Fitting a nanobody to a bacterial response regulator

A protein surface that mixes hydrocarbon with charged groups poses a double chemical problem. A binder gains by shielding nonpolar side chains from water, but it pays for any charge or backbone polar group that it buries without a partner. The target here was a response regulator from Pseudomonadota, possibly just one domain of it, and the binder was a 125-residue nanobody. All structures and outcomes were computed rather than measured, so every statement about binding is a prediction from a modelled interface.

Target sequence: VMTRVLIIEDEESYREATAFMLRKEGFEVNTAANGADGLEIYSHNGADIVLLDLMMPGLPGTEVCRQLRQRG

Starting nanobody: QVQLVESGGGSVQAGGSLRLSCAASGYTLSNFIIGWFRQAPGKEREGVAALSTRSGSTYYADSVKGRFTVSLDNAKNTVYLQMNSLKPEDTALYYCAALNLLGGGGIEIKEFEYWGQGTQVTVSA

In silico complex, binder last:
Amino acid sequence: VMTRVLIIEDEESYREATAFMLRKEGFEVNTAANGADGLEIYSHNGADIVLLDLMMPGLPGTEVCRQLRQRG
Amino acid sequence: QVQLVESGGGSVQAGGSLRLSCAASGYTLSNFIIGWFRQAPGKEREGVAALSTRSGSTYYADSVKGRFTVSLDNAKNTVYLQMNSLKPEDTALYYCAALNLLGGGGIEIKEFEYWGQGTQVTVSA
Repeated sequence: VMTRVLIIEDEESYREATAFMLRKEGFEVNTAANGADGLEIYSHNGADIVLLDLMMPGLPGTEVCRQLRQRG
Repeated sequence: QVQLVESGGGSVQAGGSLRLSCAASGYTLSNFIIGWFRQAPGKEREGVAALSTRSGSTYYADSVKGRFTVSLDNAKNTVYLQMNSLKPEDTALYYCAALNLLGGGGIEIKEFEYWGQGTQVTVSA
């Protein structure tokens, strides 16, 4: 069973580099450019690990973290 | 706790080479992704290269592919970034960072946990 990772990161090159490396390590990876999209993906696909940039603009990473914990 | 220290930065003319080091202390680098990132003033931070200490797999951004090589020296607990054929657009503050690949069950909130202070690379035309 593949471990599912959700990356929530607004920086495209950082997001894509991390996703690429994790997929090569055998993880199933979904990505989102912002917290709202990340929460949507989590609701549909679930995740075992969430990599979250706490300094994202818009919905603060701390609020994204709180909402993920409520759903999980 | 794990501390990462970058070194090897400096000034070179275009076409030159530098080798950056990312030395870890406190823990042996195993089961980590070690990433090299850079940020020029007024620009967004970007990923440059990465190496898995678990599998040896590597990543290179298109802008550096063929010019930069990342490698690991387990005995020295150090990851290197060999930068060849340097261009003025490679000028930036370079950081290394570590992401632990070991996870538990359930939902975990993770990000790159450890970052160095950065080492400056300046490439003159």

Residues are numbered sequentially along each chain, not by an antibody convention. Each mutant was compared with the parent sequence, meaning the best design up to that point. The starting nanobody had no reliable placement on the target.

The first mutant, Gly106Gln in the nanobody's CDR3 loop, ranked about the same as the start. Neither version settled into a dependable pose, so there were no contacts to interpret, and glycine was kept.

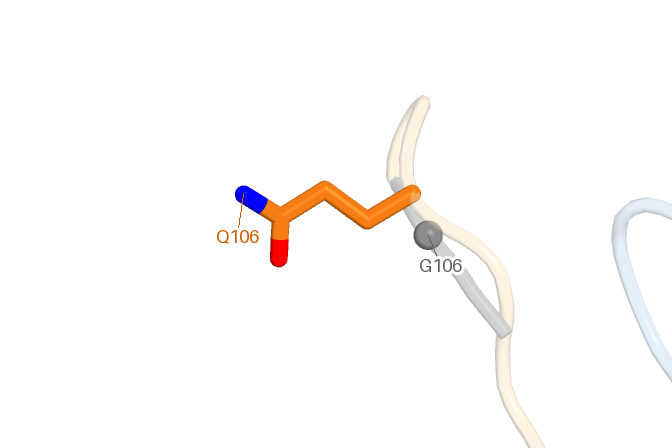
Gly106Gln, with the old side chain in gray and the new in orange; target residues, blue in these close-ups, are too distant to appear here. Throughout, dashed lines are the polar contacts of just the one model drawn; only those that persist from model to model count as bonds in the text.

With Glu111Val, also in CDR3, predicted binding was stronger. The nanobody now took up a pose in which valine lay against the target's Leu52 and Asp53. Removing a carboxylate probably made it easier to approach a surface that is partly nonpolar and partly acidic. This mutant became the parent sequence.

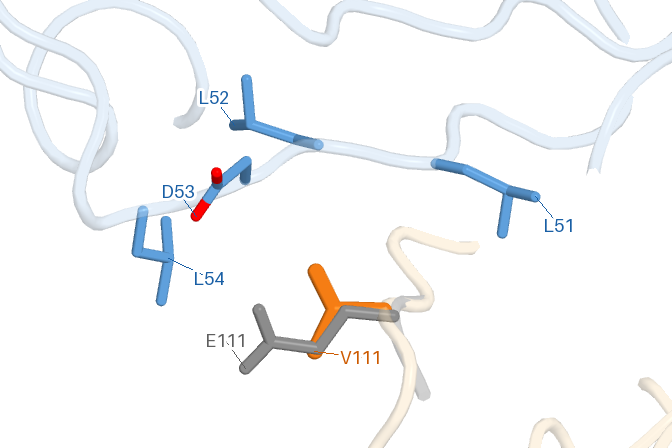
Glu111Val beside target Leu51, Leu52, Asp53 and Leu54.

Ile109Leu, in the same loop, improved the modelled interface greatly. Isoleucine had touched the target's Leu52, Cys65 and Leu68, whereas leucine met Leu54 and Cys65. The binder also shifted: its Gly106 formed backbone hydrogen bonding with target Val50, its Ile107 reached Cys65, its Glu108 reached Leu51, and its Val111 left Leu52. Moving the side-chain branch one carbon outward may have let CDR3 lie better along the target's strand. The substitution was carried forward.

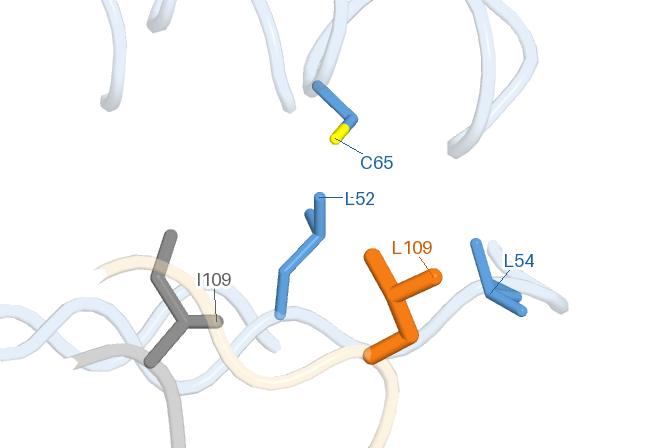
Ile109Leu near target Leu52, Leu54 and Cys65, with the old binder laid onto the new pose.

Tyr59Arg, in CDR2, was predicted to impair binding severely. The tyrosine had rested on Ala17, Phe20 and Met21 of a target helix, and with arginine no credible pose remained. A flexible, charged side chain was presumably a poor replacement for a flat ring on this nonpolar patch, and the parent sequence stood.

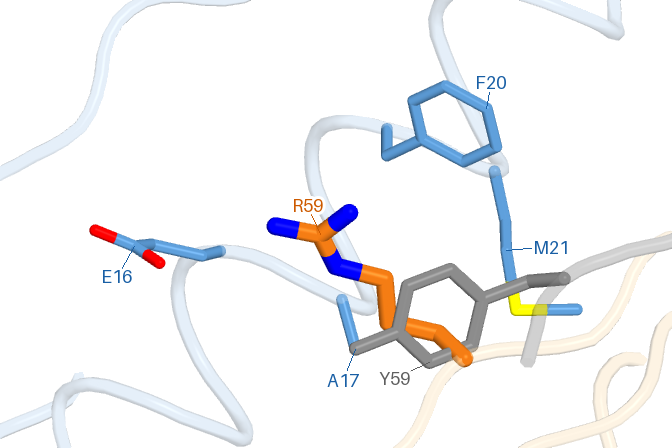
Tyr59Arg with target Glu16, Ala17, Phe20 and Met21.

The CDR2 mutant Ser52His ranked far worse and was dropped. Serine had made a hydrogen bond to the target's Glu25, while the histidine version could not be placed with confidence. Histidine can also donate a hydrogen bond, but its ring may have been too bulky for the space.

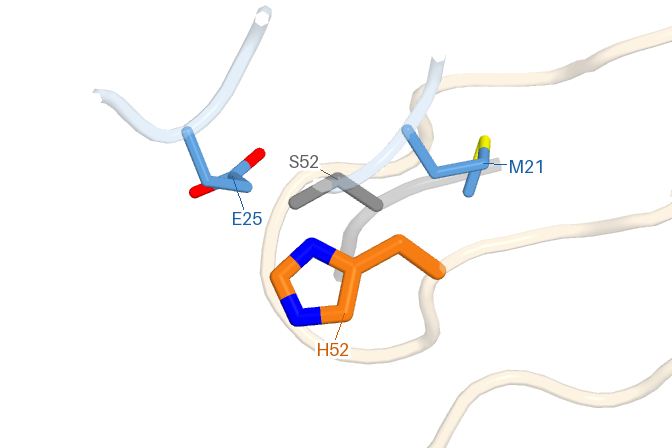
Ser52His next to target Met21 and Glu25.

Predicted binding was much weaker for Tyr59Asn, which was discarded. The ring's contacts with target Ala17, Phe20 and Met21 gave way to an uncertain pose. A short polar amide offers little surface for covering such residues.

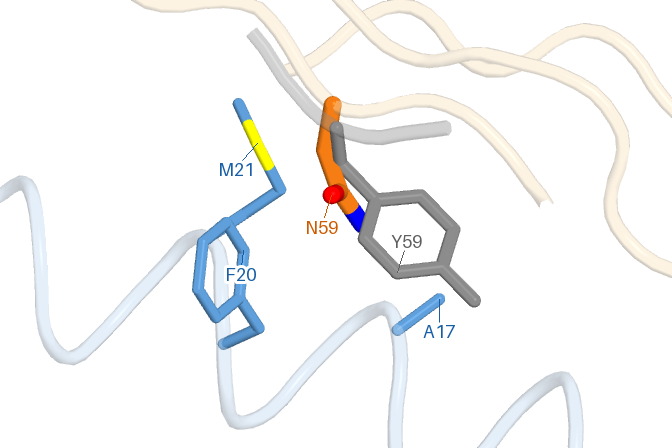
Tyr59Asn facing target Ala17, Phe20 and Met21.

Tyr59Val likewise ranked far below the parent sequence and was not kept. Valine is nonpolar, yet it too left the nanobody without a settled pose. It was probably too small to span the helical patch that tyrosine had covered.

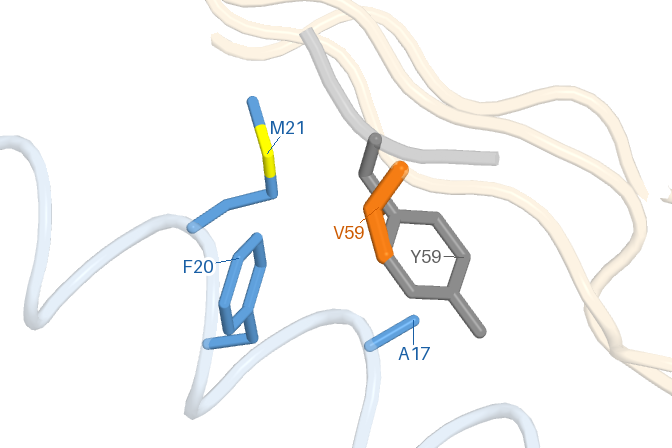
Tyr59Val and the target's Ala17, Phe20 and Met21.

Glu108Lys, in CDR3, left predicted binding essentially unchanged. Both residues made backbone hydrogen bonds with target Val50 and Leu52 and lay against Leu51, and such main-chain pairing can survive a reversal of side-chain charge. Elsewhere, the binder's Glu44 came near the like-charged target Asp10, and its Arg45 lost a backbone hydrogen bond to Glu11. Glutamate stayed in the parent sequence.

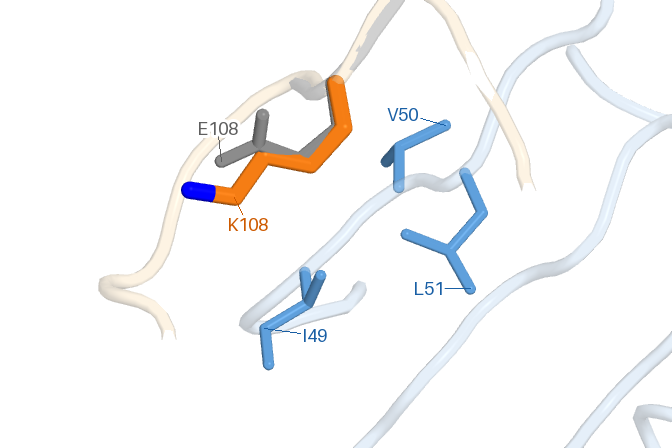
Glu108Lys alongside target Ile49, Val50 and Leu51.

The modelled interface deteriorated sharply with Ile33Pro, in CDR1. Isoleucine had nestled against the target's Met21 and Leu22, and the proline mutant had no trustworthy pose. Proline has less reach, lacks a backbone NH and restricts the chain, any of which could have mattered. Isoleucine was retained.

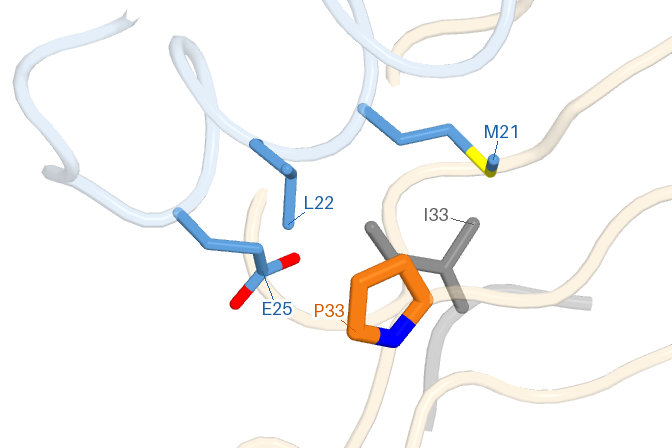
Ile33Pro near target Met21, Leu22 and Glu25.

The Arg54Thr mutant, altered in CDR2, was predicted to bind far more weakly and was set aside. Arginine had formed a salt bridge with the target's Glu25 and a hydrogen bond to that residue's backbone. Threonine has neither the charge nor the length to do the same, which plausibly explains why the pose became unreliable.

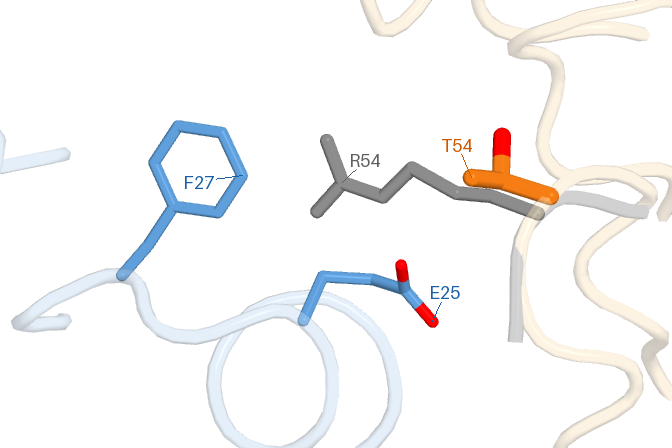
Arg54Thr with target Glu25 and Phe27.

Tyr59Met ranked much worse, leaving the parent sequence as it was. Methionine is both long and nonpolar, but it gave no convincing pose in place of tyrosine's packing on target Ala17, Phe20 and Met21. Taken with the earlier substitutions here, this suggested that the ring's breadth and rigidity mattered as well as its hydrophobicity.

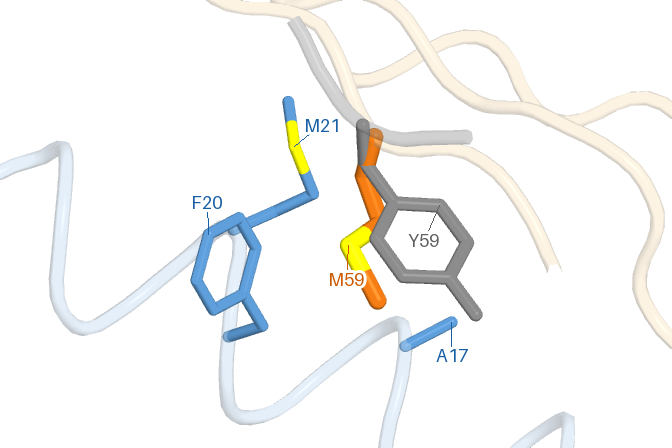
Tyr59Met opposite target Ala17, Phe20 and Met21.

For Ser52Asn, predicted binding was far weaker, and serine was kept. The hydrogen bond to target Glu25 vanished along with any well-defined pose. Asparagine, like histidine, is polar but larger than serine, so the position seemed to need a small hydrogen-bond donor.

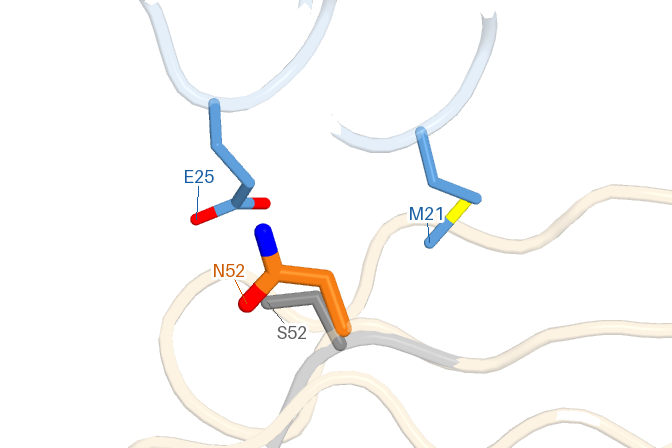
Ser52Asn near target Met21 and Glu25, with the mutant laid onto the earlier design's pose.

Phe112Met, in CDR3, was predicted to impair binding greatly and was not adopted. Phenylalanine had packed against target Tyr14 and Thr18, with a backbone hydrogen bond to Tyr14, whereas methionine kept only the packing on Tyr14. The binder's Leu99 gained contact with Leu22, but its Ile107 left Cys65 and its Arg45 lost the backbone bond to Glu11. A ring probably braced this part of the interface better than a flexible chain.

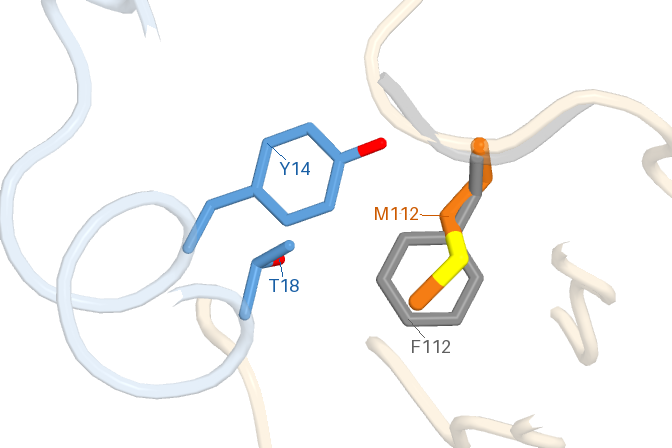
Phe112Met against target Tyr14 and Thr18.

Val111Arg made the modelled interface deteriorate badly. In the parent sequence, valine sat among the target's Ile7, Tyr14, Thr18 and Leu51, but arginine only grazed Leu51, Leu52 and Leu54. The binder's Gly106 lost its backbone bonds to Asp48 and Val50, and its Ile107 moved from Cys65 to Tyr42. A long cation apparently could not occupy the valine's largely nonpolar pocket, and a new salt bridge from binder Arg45 to target Asp53 did not compensate. Valine stayed.

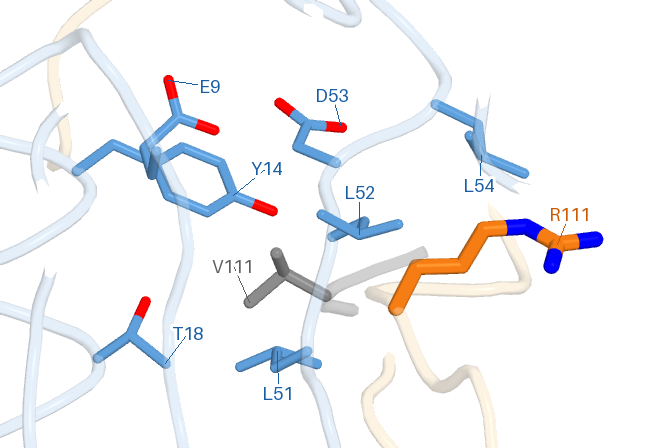
Val111Arg among target Tyr14, Thr18, Leu51, Leu52 and Leu54.

Val111Lys also ranked far worse and was rejected. Lysine gave up the valine's packing and merely brushed target Leu51 and Leu52, while the binder's Gly106 again came away from Asp48 and Val50. Glutamate, arginine and lysine had all ranked below valine, suggesting that long, charged side chains of either sign suited this position poorly.

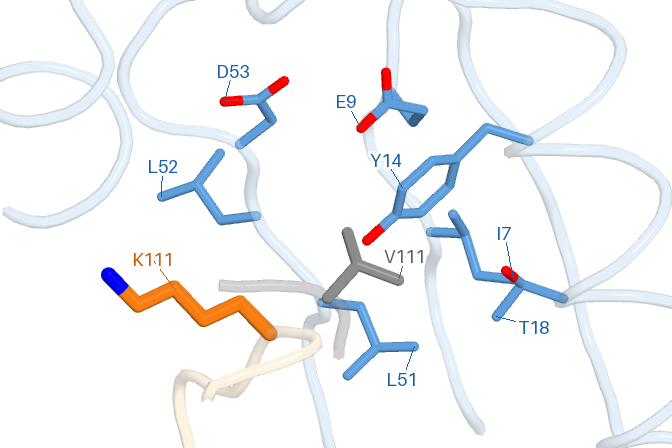
Val111Lys among target Ile7, Tyr14, Thr18, Leu51 and Leu52.

The Glu108Arg mutant was predicted to bind more tightly and became the parent sequence. Arginine kept the same backbone bonds to target Val50 and Leu52 and the same contact with Leu51. Elsewhere, binder Thr58 gained a backbone hydrogen bond to Lys24, and binder Ile107 gained packing on Leu52. Since lysine had made no difference, positive charge alone was an unlikely cause, and the residue's own contacts did not explain the gain.

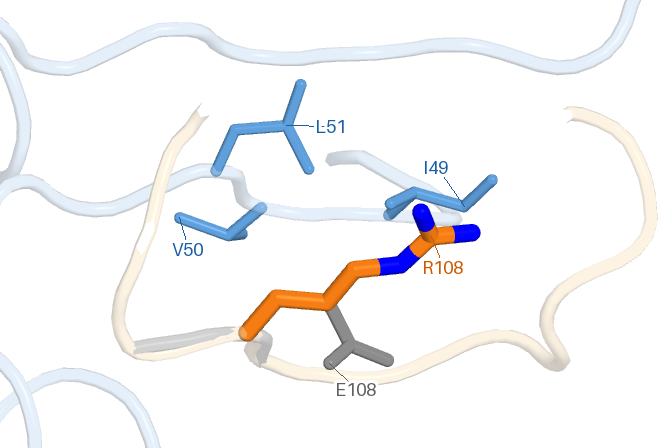
Glu108Arg alongside target Ile49, Val50 and Leu51.

Phe112Tyr ranked level with this new parent sequence, so phenylalanine remained. Tyrosine preserved the packing on target Tyr14 and Thr18, exchanging the backbone bond to Tyr14 for a hydrogen bond to Thr18. The binder's Arg45 added salt bridges to Glu9 and Asp53, without net benefit. Set beside the methionine result, this pointed to the aromatic ring as the useful feature.

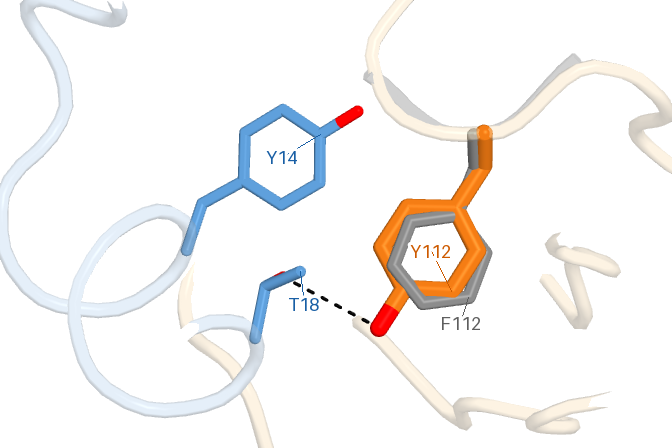
Phe112Tyr against target Tyr14 and Thr18.

Predicted binding hardly moved with Leu51Trp, in the binder's CDR2, and the substitution was not carried forward. Leucine and tryptophan each only skimmed the target's Met21, so the extra bulk probably lay outside the interface. A salt bridge from binder Arg45 to target Asp53 appeared again, with no evident advantage.

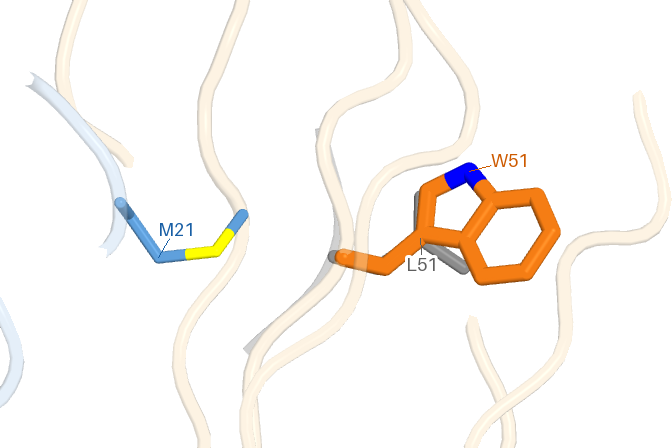
Binder Leu51Trp near target Met21.

Tyr59Arg, now made in the parent sequence carrying Arg108, again ranked far worse and was dropped. This time a pose survived, with arginine touching target Ala17 and Phe20 but missing Met21. The binder's Arg45 also lost its salt bridge, packing and backbone hydrogen bond with Glu11. Incomplete coverage of the helix may thus have unsettled a separate part of the interface.

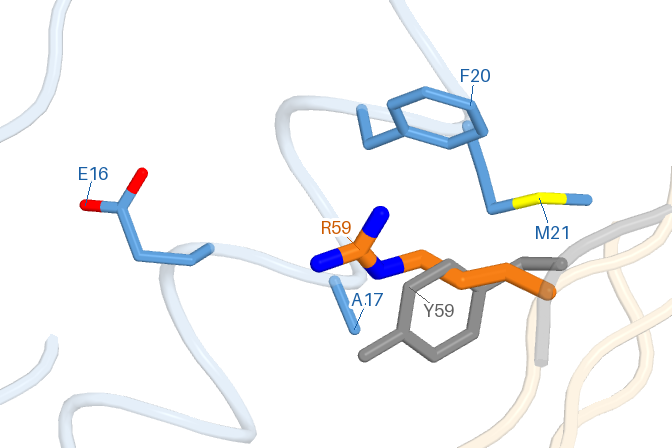
Tyr59Arg in the Arg108 background, with target Glu16, Ala17, Phe20 and Met21.

The best design overall combined Glu111Val, Ile109Leu and Glu108Arg, all in CDR3. It ranked far better than the start, although its predicted interface carried only moderate confidence.

Final nanobody: QVQLVESGGGSVQAGGSLRLSCAASGYTLSNFIIGWFRQAPGKEREGVAALSTRSGSTYYADSVKGRFTVSLDNAKNTVYLQMNSLKPEDTALYYCAALNLLGGGGIRLKVFEYWGQGTQVTVSA

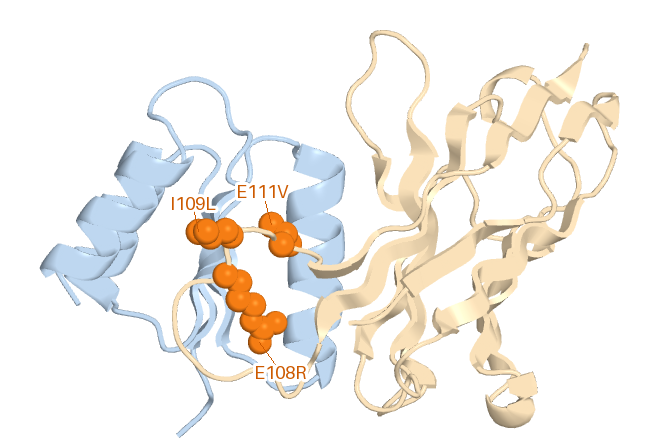
The final complex, with the target in pale blue, the binder in pale orange and the side chains that differ from the start as orange spheres.

For this target, the predictions favored a CDR3 whose backbone, at positions 106, 108 and 110, paired with the target from Asp48 to Leu52, with nonpolar side chains packed alongside. These were Ile107 near target Cys65 and Leu68, leucine in preference to isoleucine at 109, and a compact valine at 111. Arginine was preferred at 108, for unclear reasons. Against the target helix running from Tyr14 to Glu25, they favored phenylalanine or tyrosine at binder position 112, tyrosine at 59 and isoleucine at 33, with a small Ser52 and a cationic Arg54 engaging target Glu25. The framework's Arg45 met target Glu11, though it was never varied. The changes to avoid, by these predictions, were a long charged residue at 111, loss of the ring at 59 or 112, proline at 33, a larger residue at 52 and a short neutral one at 54.